A phenylalanine near the end of its chain offers a large hydrophobic ring at the binding site of the target, ribosome maturation factor RimP from the Bacteroidota/Chlorobiota group. The binder is a 68-residue miniprotein.

Target sequence: MQEKLAGLINQLLKETKYTLIDLVIRGEKRSKVLEVYVDSVKDMDLEMLGSLNYKLNELVESDSSLDFSRVLVSSPGVDRPFRFSWQLVKHIGRTLEIETCDGEIFFGKLTNVSNESELKLEEFKPGKKQILKSTGKYRAIKFSDIKKSKVLISFK

Starting binder: RRRPYEQDFYLYPYDLPQYGPPTRGSPDYRRARRQAAQVRRALRRARDPRQRRQLRQALRYVERYLAQ

The two are predicted to dock like this:
Amino acid sequence: MQEKLAGLINQLLKETKYTLIDLVIRGEKRSKVLEVYVDSVKDMDLEMLGSLNYKLNELVESDSSLDFSRVLVSSPGVDRPFRFSWQLVKHIGRTLEIETCDGEIFFGKLTNVSNESELKLEEFKPGKKQILKSTGKYRAIKFSDIKKSKVLISFK
Amino acid sequence: RRRPYEQDFYLYPYDLPQYGPPTRGSPDYRRARRQAAQVRRALRRARDPRQRRQLRQALRYVERYLAQ
Repeated sequence: MQEKLAGLINQLLKETKYTLIDLVIRGEKRSKVLEVYVDSVKDMDLEMLGSLNYKLNELVESDSSLDFSRVLVSSPGVDRPFRFSWQLVKHIGRTLEIETCDGEIFFGKLTNVSNESELKLEEFKPGKKQILKSTGKYRAIKFSDIKKSKVLISFK
Repeated sequence: RRRPYEQDFYLYPYDLPQYGPPTRGSPDYRRARRQAAQVRRALRRARDPRQRRQLRQALRYVERYLAQ
């Protein structure tokens, strides 16, 4: 089932800027939900996500072997780690919270993503009142050495 | 059974652009105005509490930019 769905979805995505990141089936019989996680090297667009969701519902409705009560399209959330280093390029300039595979947790402002999937970050640490402040030091880390990451959004 | 497909998508605040300086008339300012309108329309139709929370956060992000 999931291989068939991934194939159909990938064919649908060929005409779009989106890449399939993950595909999840949740629920039982009458309340099955198909969750489709997508991302793009470019910024996400609500109208394009809505159009994709419409096309996916049409695909599901046209195939009697696909019995879902709901089709959900989403960008990857905090519980979906980045799968490819290219997903991070649009976040250059943002601060990340990074957990390494060996368990270190640090904060860094992303300054570059290399063609060889190495991230360069300006290190930040919590100061007084847990406000993140630059240490003035830079780090390099391979994308493959990251276990989890989270993009931190400033509203200033 | 009818599916309100336009309401079955999620967008997190970090999916929104990093807008440039908030100069009225700039491409980023115009884009932010369009995106705020899109989020407001989606929020009027959203039923799911998690989706509503995400859309409110996205709206706050864009509106803070526009208010600068």

All structures and binding effects here come from computational prediction, not laboratory measurement. Each candidate makes one or more swaps in the incumbent, the best design so far, and is compared with it. Residues are the binder's unless assigned to the target. The starting binder has no reliable placement on RimP.

## Candidate 1

Q: What does Y12N+Y14E+R31Y do, in the long opening loop and helix 1?

A: It is predicted to improve binding and becomes the incumbent. A defined pose appears: Asn12 hydrogen-bonds to target Ser75, Glu14 lies against target Val78, Ile153 and Phe155, and Tyr31 rests on target Asp43 while bonding to the target's Met44 backbone. No single swap can take the credit.

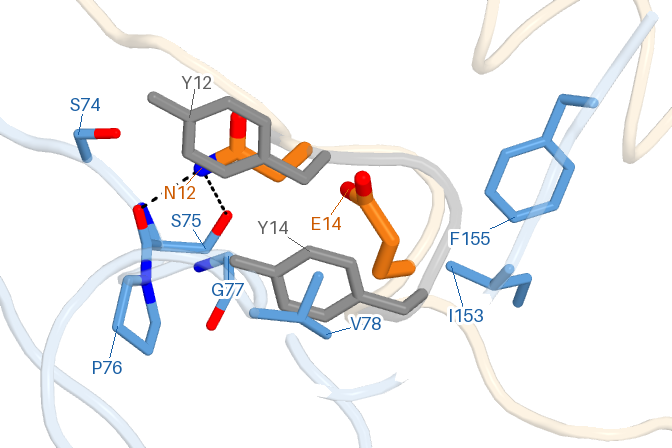
Y14E and Y12N are shown with old side chains gray, new ones orange, and target residues, including Ser75, Val78 and Phe155, blue. Here and below, any dashes link polar atoms that lie close in one sampled model; the description keeps to bonds found in a majority of the models.

## Candidate 2

Q: How does Y10E+D15K fare in the loop?

A: Predicted binding is far weaker, with no dependable pose. In the incumbent, Tyr10 covers target Leu72 and Ser74, while Asp15 hydrogen-bonds to the target's Ser75 and Gly77 backbone. Losing either the ring or the acceptor could be responsible.

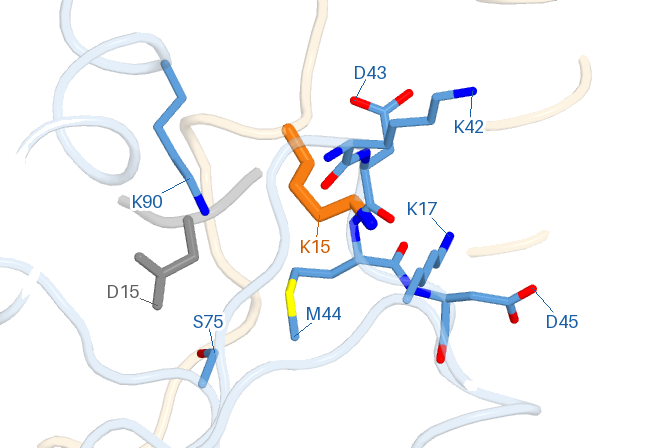
D15K is overlaid on the earlier pose, with target Asp43, Met44, Ser75 and Lys90.

## Candidate 3

Q: What about D15F alone?

A: This is predicted to impair binding severely, and the placement becomes uncertain. A phenyl ring cannot make aspartate's hydrogen bonds to target Ser75 and Gly77, which suggests that this turn needs a small polar partner.

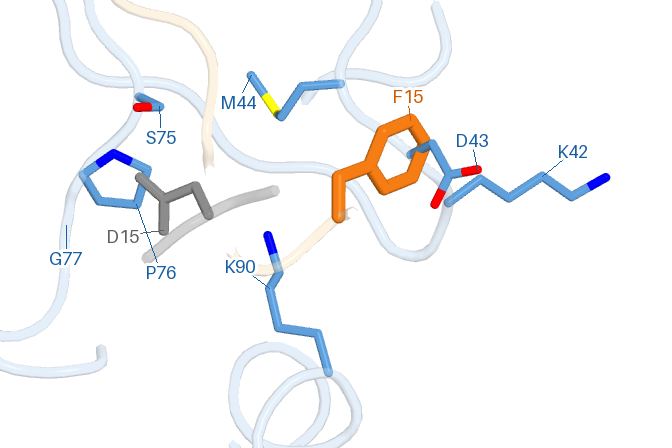
D15F is overlaid on the earlier pose, beside target Ser75, Pro76 and Gly77.

## Candidate 4

Q: What follows from D15E+Q35K, in the loop and helix 1?

A: Predicted binding is much weaker, without a reliable pose. Glutamate keeps Asp15's charge but may be too long for its hydrogen bonds. Gln35, which bonds to the target's Met44 backbone, also changes, so the cause stays open.

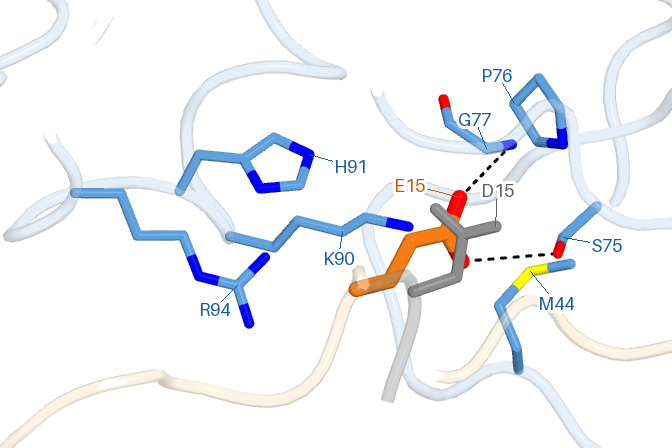
D15E appears with target Ser75, Gly77 and Lys90.

## Candidate 5

Q: What does the loop swap E14A do?

A: It is predicted to weaken binding, and the pose is no longer secure. Glu14 reaches target Val78, Ile153 and Phe155, probably using its methylene groups, and alanine may be too short to cover that hydrophobic patch.

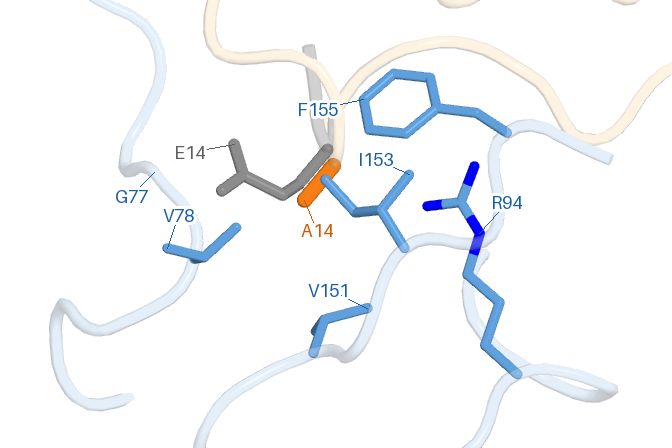
E14A appears with target Val78, Ile153 and Phe155.

## Candidate 6

Q: How does R1Y+F9Y fare, early in the loop?

A: Predicted binding is much stronger, and both swaps carry forward. Phe9 touches target Leu46 and Val73; Tyr9 keeps these and adds Leu49 and Gly50 on the target's helix. Position 1 merely trades a glancing contact with target Glu61 for one with target Ser69. Fuller ring packing is a plausible explanation, though neither swap is tested alone.

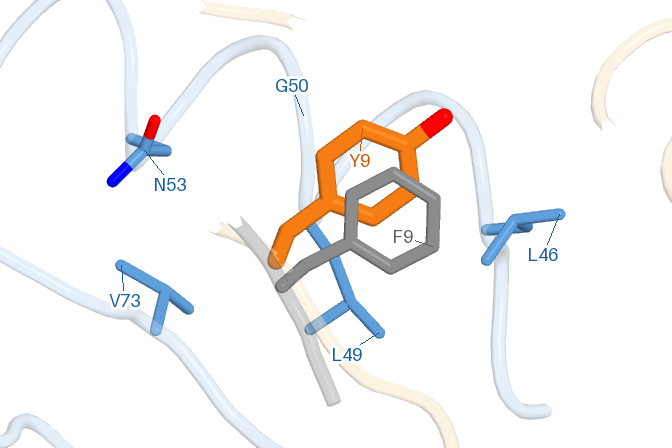
F9Y appears with target Leu46, Leu49, Gly50 and Val73.

## Candidate 7

Q: What happens with Q35L in helix 1?

A: It is predicted to strengthen binding and gives the new incumbent. Gln35's hydrogen bond to the target's Met44 backbone goes, as does Tyr31's, and Leu35 only brushes target Met44 and Leu46. Meanwhile Leu16 settles against target Met44, and Tyr5 against target Asn57. Leucine may suit its nonpolar neighbours better than an amide does.

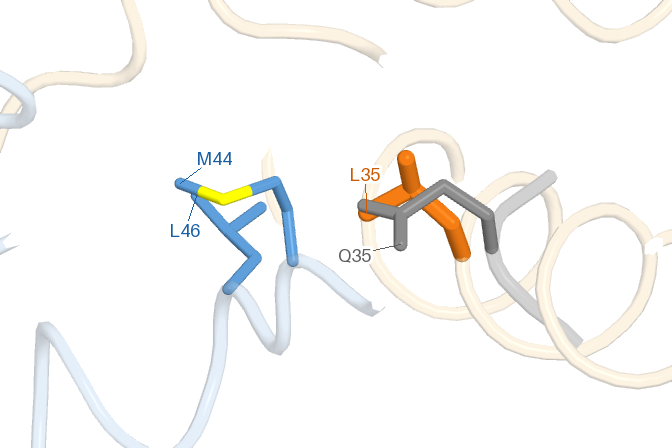
Q35L appears beside target Met44 and Leu46.

## Candidate 8

Q: What is the effect of Y19E in the loop?

A: Predicted binding is far weaker. Neither side chain holds a contact with RimP, but Leu16 leaves target Met44 and Pro17 leaves target Lys42. Tyr19 may help shape the loop that presents them.

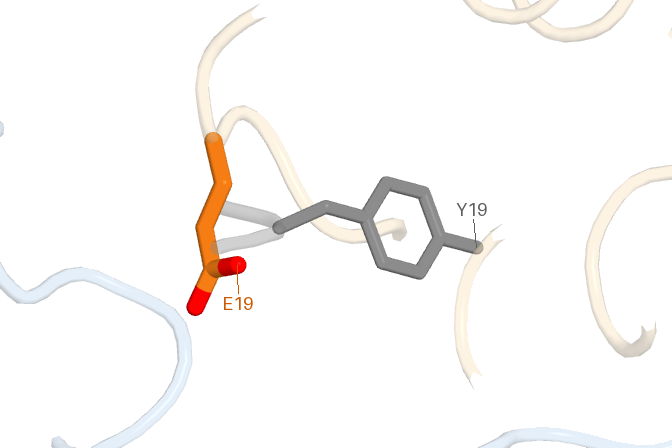
Y19E is shown with no target residue close enough to draw.

## Candidate 9

Q: What about V39T+A58Q, one swap in each helix?

A: The pair is predicted to impair binding. Position 39 grazes target Leu46 before and after, and Gln58 now does too. Tyr10 loses hydrogen bonds to target Arg70 and Ser75, although Tyr5 gains contacts. Polar groups may be poor company for the target's leucine.

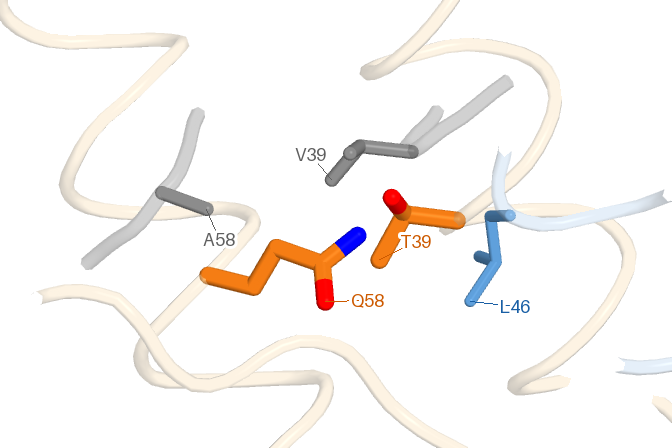
V39T and A58Q appear with target Leu46.

## Candidate 10

Q: How does the loop respond to R3H+L11Y+D15P?

A: Predicted binding is much weaker, and no clear pose emerges. In the incumbent, Arg3 rests on target Tyr54, and Leu11 on target Met44 and Leu46. Proline lacks Asp15's hydrogen-bonding groups, but any of these swaps could contribute.

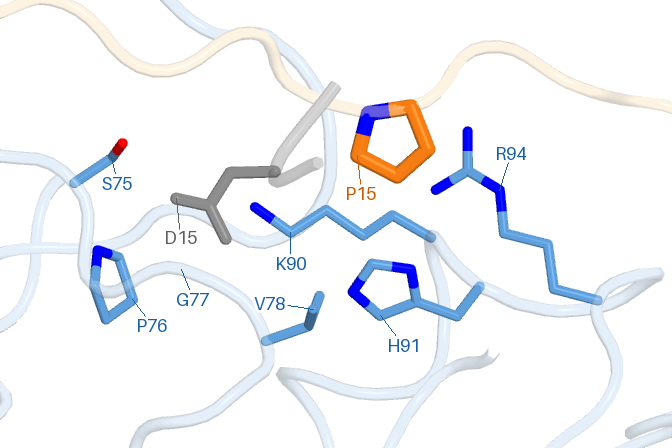
D15P is overlaid on the earlier pose, with target Ser75, Gly77 and Lys90.

## Candidate 11

Q: What does L66F do in helix 2?

A: It is predicted to weaken binding greatly. Neither residue keeps a contact with RimP, yet Tyr5 parts from target Asn57 and Leu16 from target Met44. Direct contacts offer no explanation; the larger ring might disturb the binder's fold.

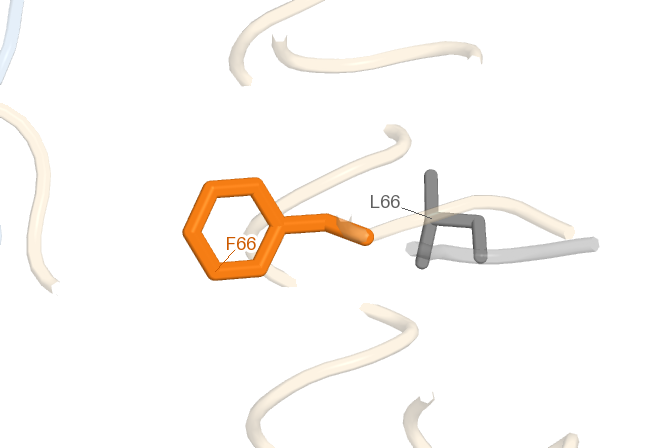
L66F is shown with no target residue in drawing range.

## Candidate 12

Q: What comes of P21N+A32G+V39T, in the loop and helix 1?

A: Predicted binding is far weaker. Positions 21 and 32 stay off the interface, and position 39 still skims target Leu46. Asp15's backbone bond to target Lys90 and Leu16's packing on target Met44 disappear. Removing proline and adding glycine could both loosen the binder.

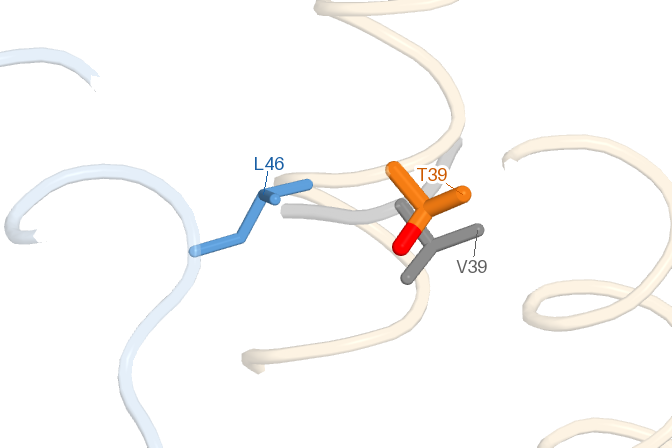
V39T appears beside target Leu46.

## Candidate 13

Q: And A32G by itself?

A: This alone is predicted to impair binding severely. Position 32 still has no lasting target contact, yet the same Asp15 and Leu16 contacts vanish. Glycine favors helices less than alanine, so it may unsettle helix 1 and, through it, the loop.

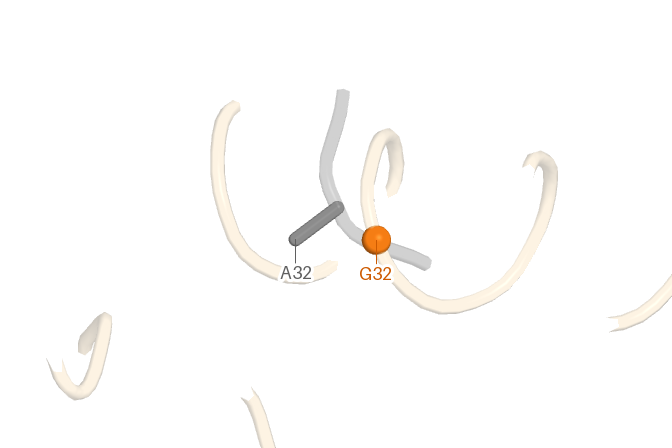
A32G is shown without any nearby target residue.

## Candidate 14

Q: How does D8E+R34V+Y61M fare, across the loop and both helices?

A: Predicted binding is much weaker, with no trustworthy placement. The incumbent has salt bridges from Asp8 to target Arg70 and from Arg34 to target Asp45, while Tyr61 bonds to target Arg94 and leans on target Phe155. The swaps lengthen an acid, remove a charge and remove a ring, and their effects cannot be separated.

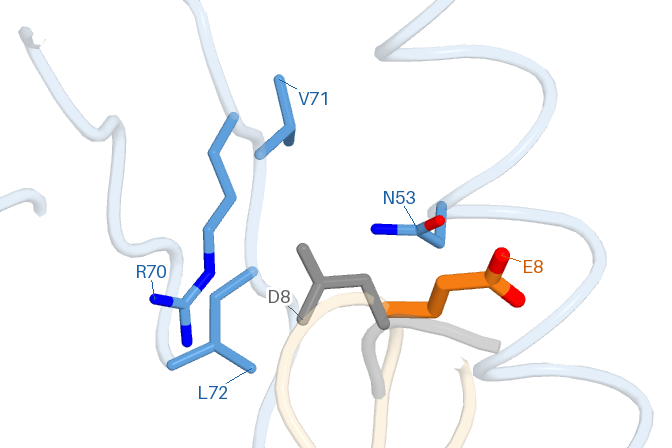
D8E appears with target Asn53, Arg70 and Leu72.

## Candidate 15

Q: What does Y19E+P22N do in the loop?

A: It is predicted to weaken binding sharply. Glu19 gains a hydrogen bond to target Ser154 and position 22 stays off the interface, but the binder moves, and Tyr10 loses bonds to target Arg70 and Ser75. The new contacts apparently cannot compensate.

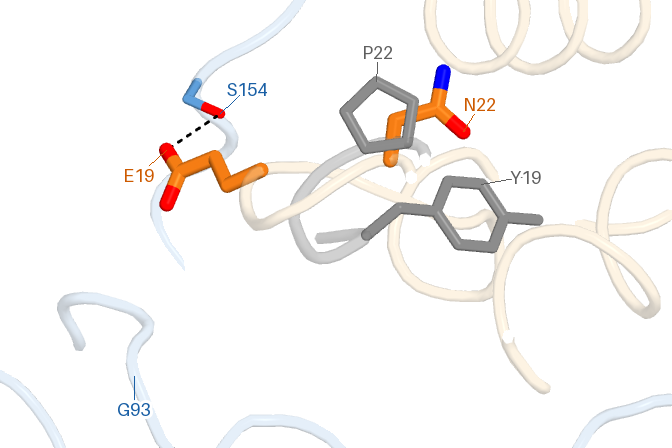
Y19E and P22N appear with target Gly93 and Ser154, the old binder overlaid on the new pose.

## Candidate 16

Q: What about Y19E+A58Q, in the loop and helix 2?

A: Predicted binding is again far weaker. Neither position engages RimP steadily before or after, but the binder shifts and Tyr10 loses contact with target Arg70 and Ser74. The effect seems indirect, as with Y19E alone.

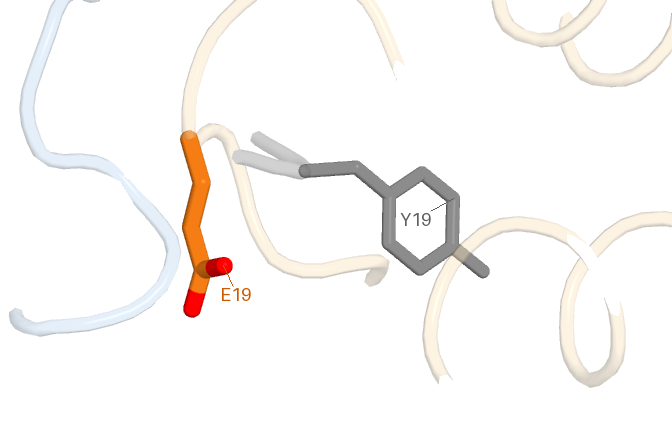
Y19E is shown with no target residue near enough to include.

## Candidate 17

Q: How does helix 1 take A36L+V39T?

A: The pair is predicted to impair binding greatly. Position 36 remains off the interface and position 39 still brushes target Leu46, while Pro17 and Gln18 lose backbone bonds to target Arg94 and Lys90, respectively. Altered packing within the binder might displace the loop.

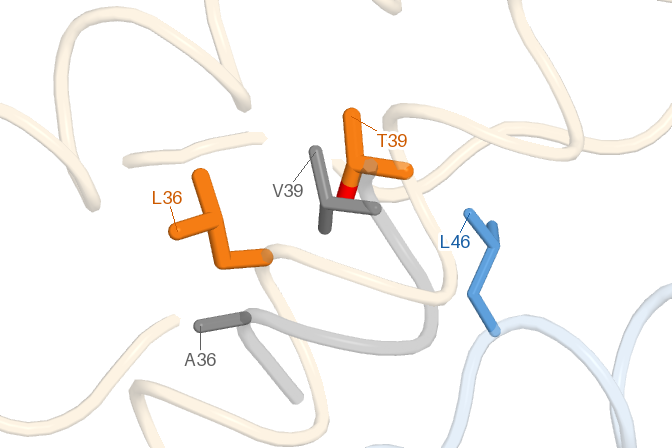
V39T and A36L appear with target Leu46.

## Candidate 18

Q: What is the effect of Q54H in helix 2?

A: Predicted binding is much weaker. Neither side chain has a steady partner on RimP, so local contacts do not explain it. Elsewhere Asn12 gains hydrogen bonds, but Tyr10 loses its bond to target Arg70 and Glu14 leaves target Phe155.

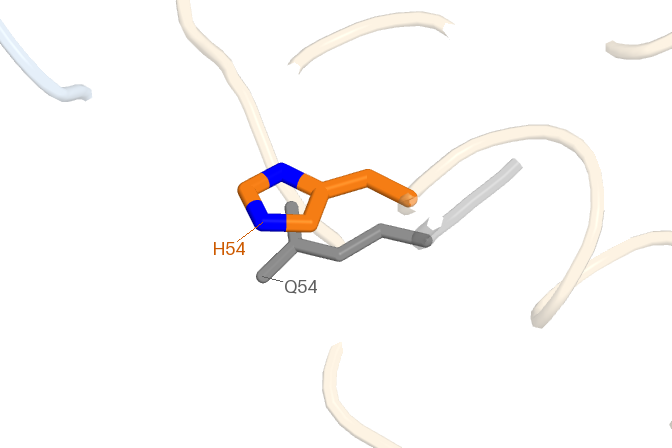
Q54H is shown with the old binder overlaid on the new pose and no target residue nearby.

## Candidate 19

Q: What follows from Y19E+Q57R, in the loop and helix 2?

A: It is predicted to weaken binding greatly. Gln57 lies against target Phe155 and bonds to its backbone; Arg57 does neither, and Glu19 only grazes target Gly93 and Arg94. Because Y19E already does badly alone, the cost of Q57R is uncertain.

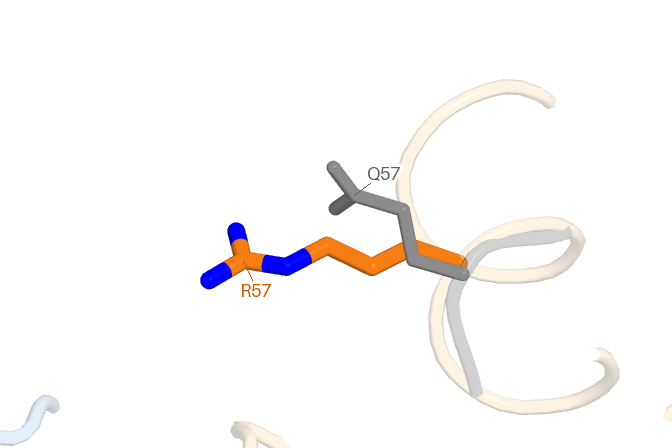
Q57R is shown with the old binder overlaid on the new pose and no target residue in range.

## What RimP wants from a binder

The best design is candidate 7, carrying R1Y+F9Y+Y12N+Y14E+R31Y+Q35L. Its modelled interface is confident, and its predicted binding is far stronger than the starting binder's.

Final binder: YRRPYEQDYYLNPEDLPQYGPPTRGSPDYRYARRLAAQVRRALRRARDPRQRRQLRQALRYVERYLAQ

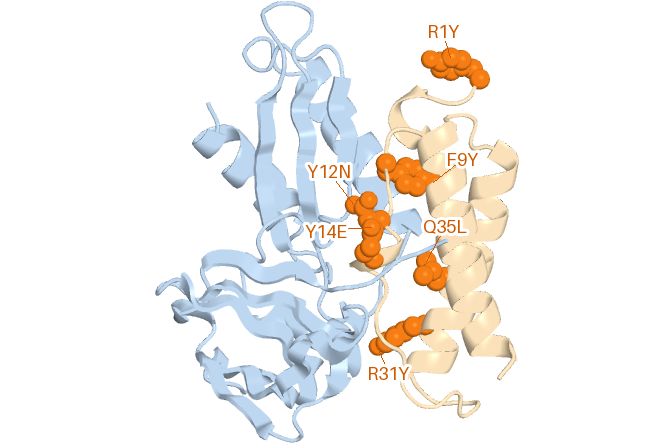
The final complex shows the target in pale blue and the binder in pale orange, with side chains that differ from the start as orange spheres.

The predictions favor an extended loop, from Asp8 to Gln18, whose backbone pairs with target Val73, Ser75 and Lys90. Along it they favor an acid at position 8 facing target Arg70, tyrosines at 9 and 10 over target Leu46 and Leu72, and leucines at 11 and 16 against target Met44. The short polar side chains of Asn12 and Asp15 suit the target's turn from Ser75 to Gly77, and position 14 seems to need enough length to reach target Val78, Ile153 and Phe155.

In the modelled helices, Asp28, Arg34 and Arg41 complement the charges of target Lys42, Asp45 and Glu47, while Gln57 and Tyr61 meet target Phe155, though none of these is tested alone. Leucine is preferred to glutamine at position 35.

The predictions argue against replacing Asp15, trimming Glu14 to alanine, or combining polar swaps near target Leu46. They also disfavor Y19E, A32G, Q54H and L66F, all at positions without steady target contact in the best design. Such residues may still hold the binding loop in place, so they should not be assumed free to vary.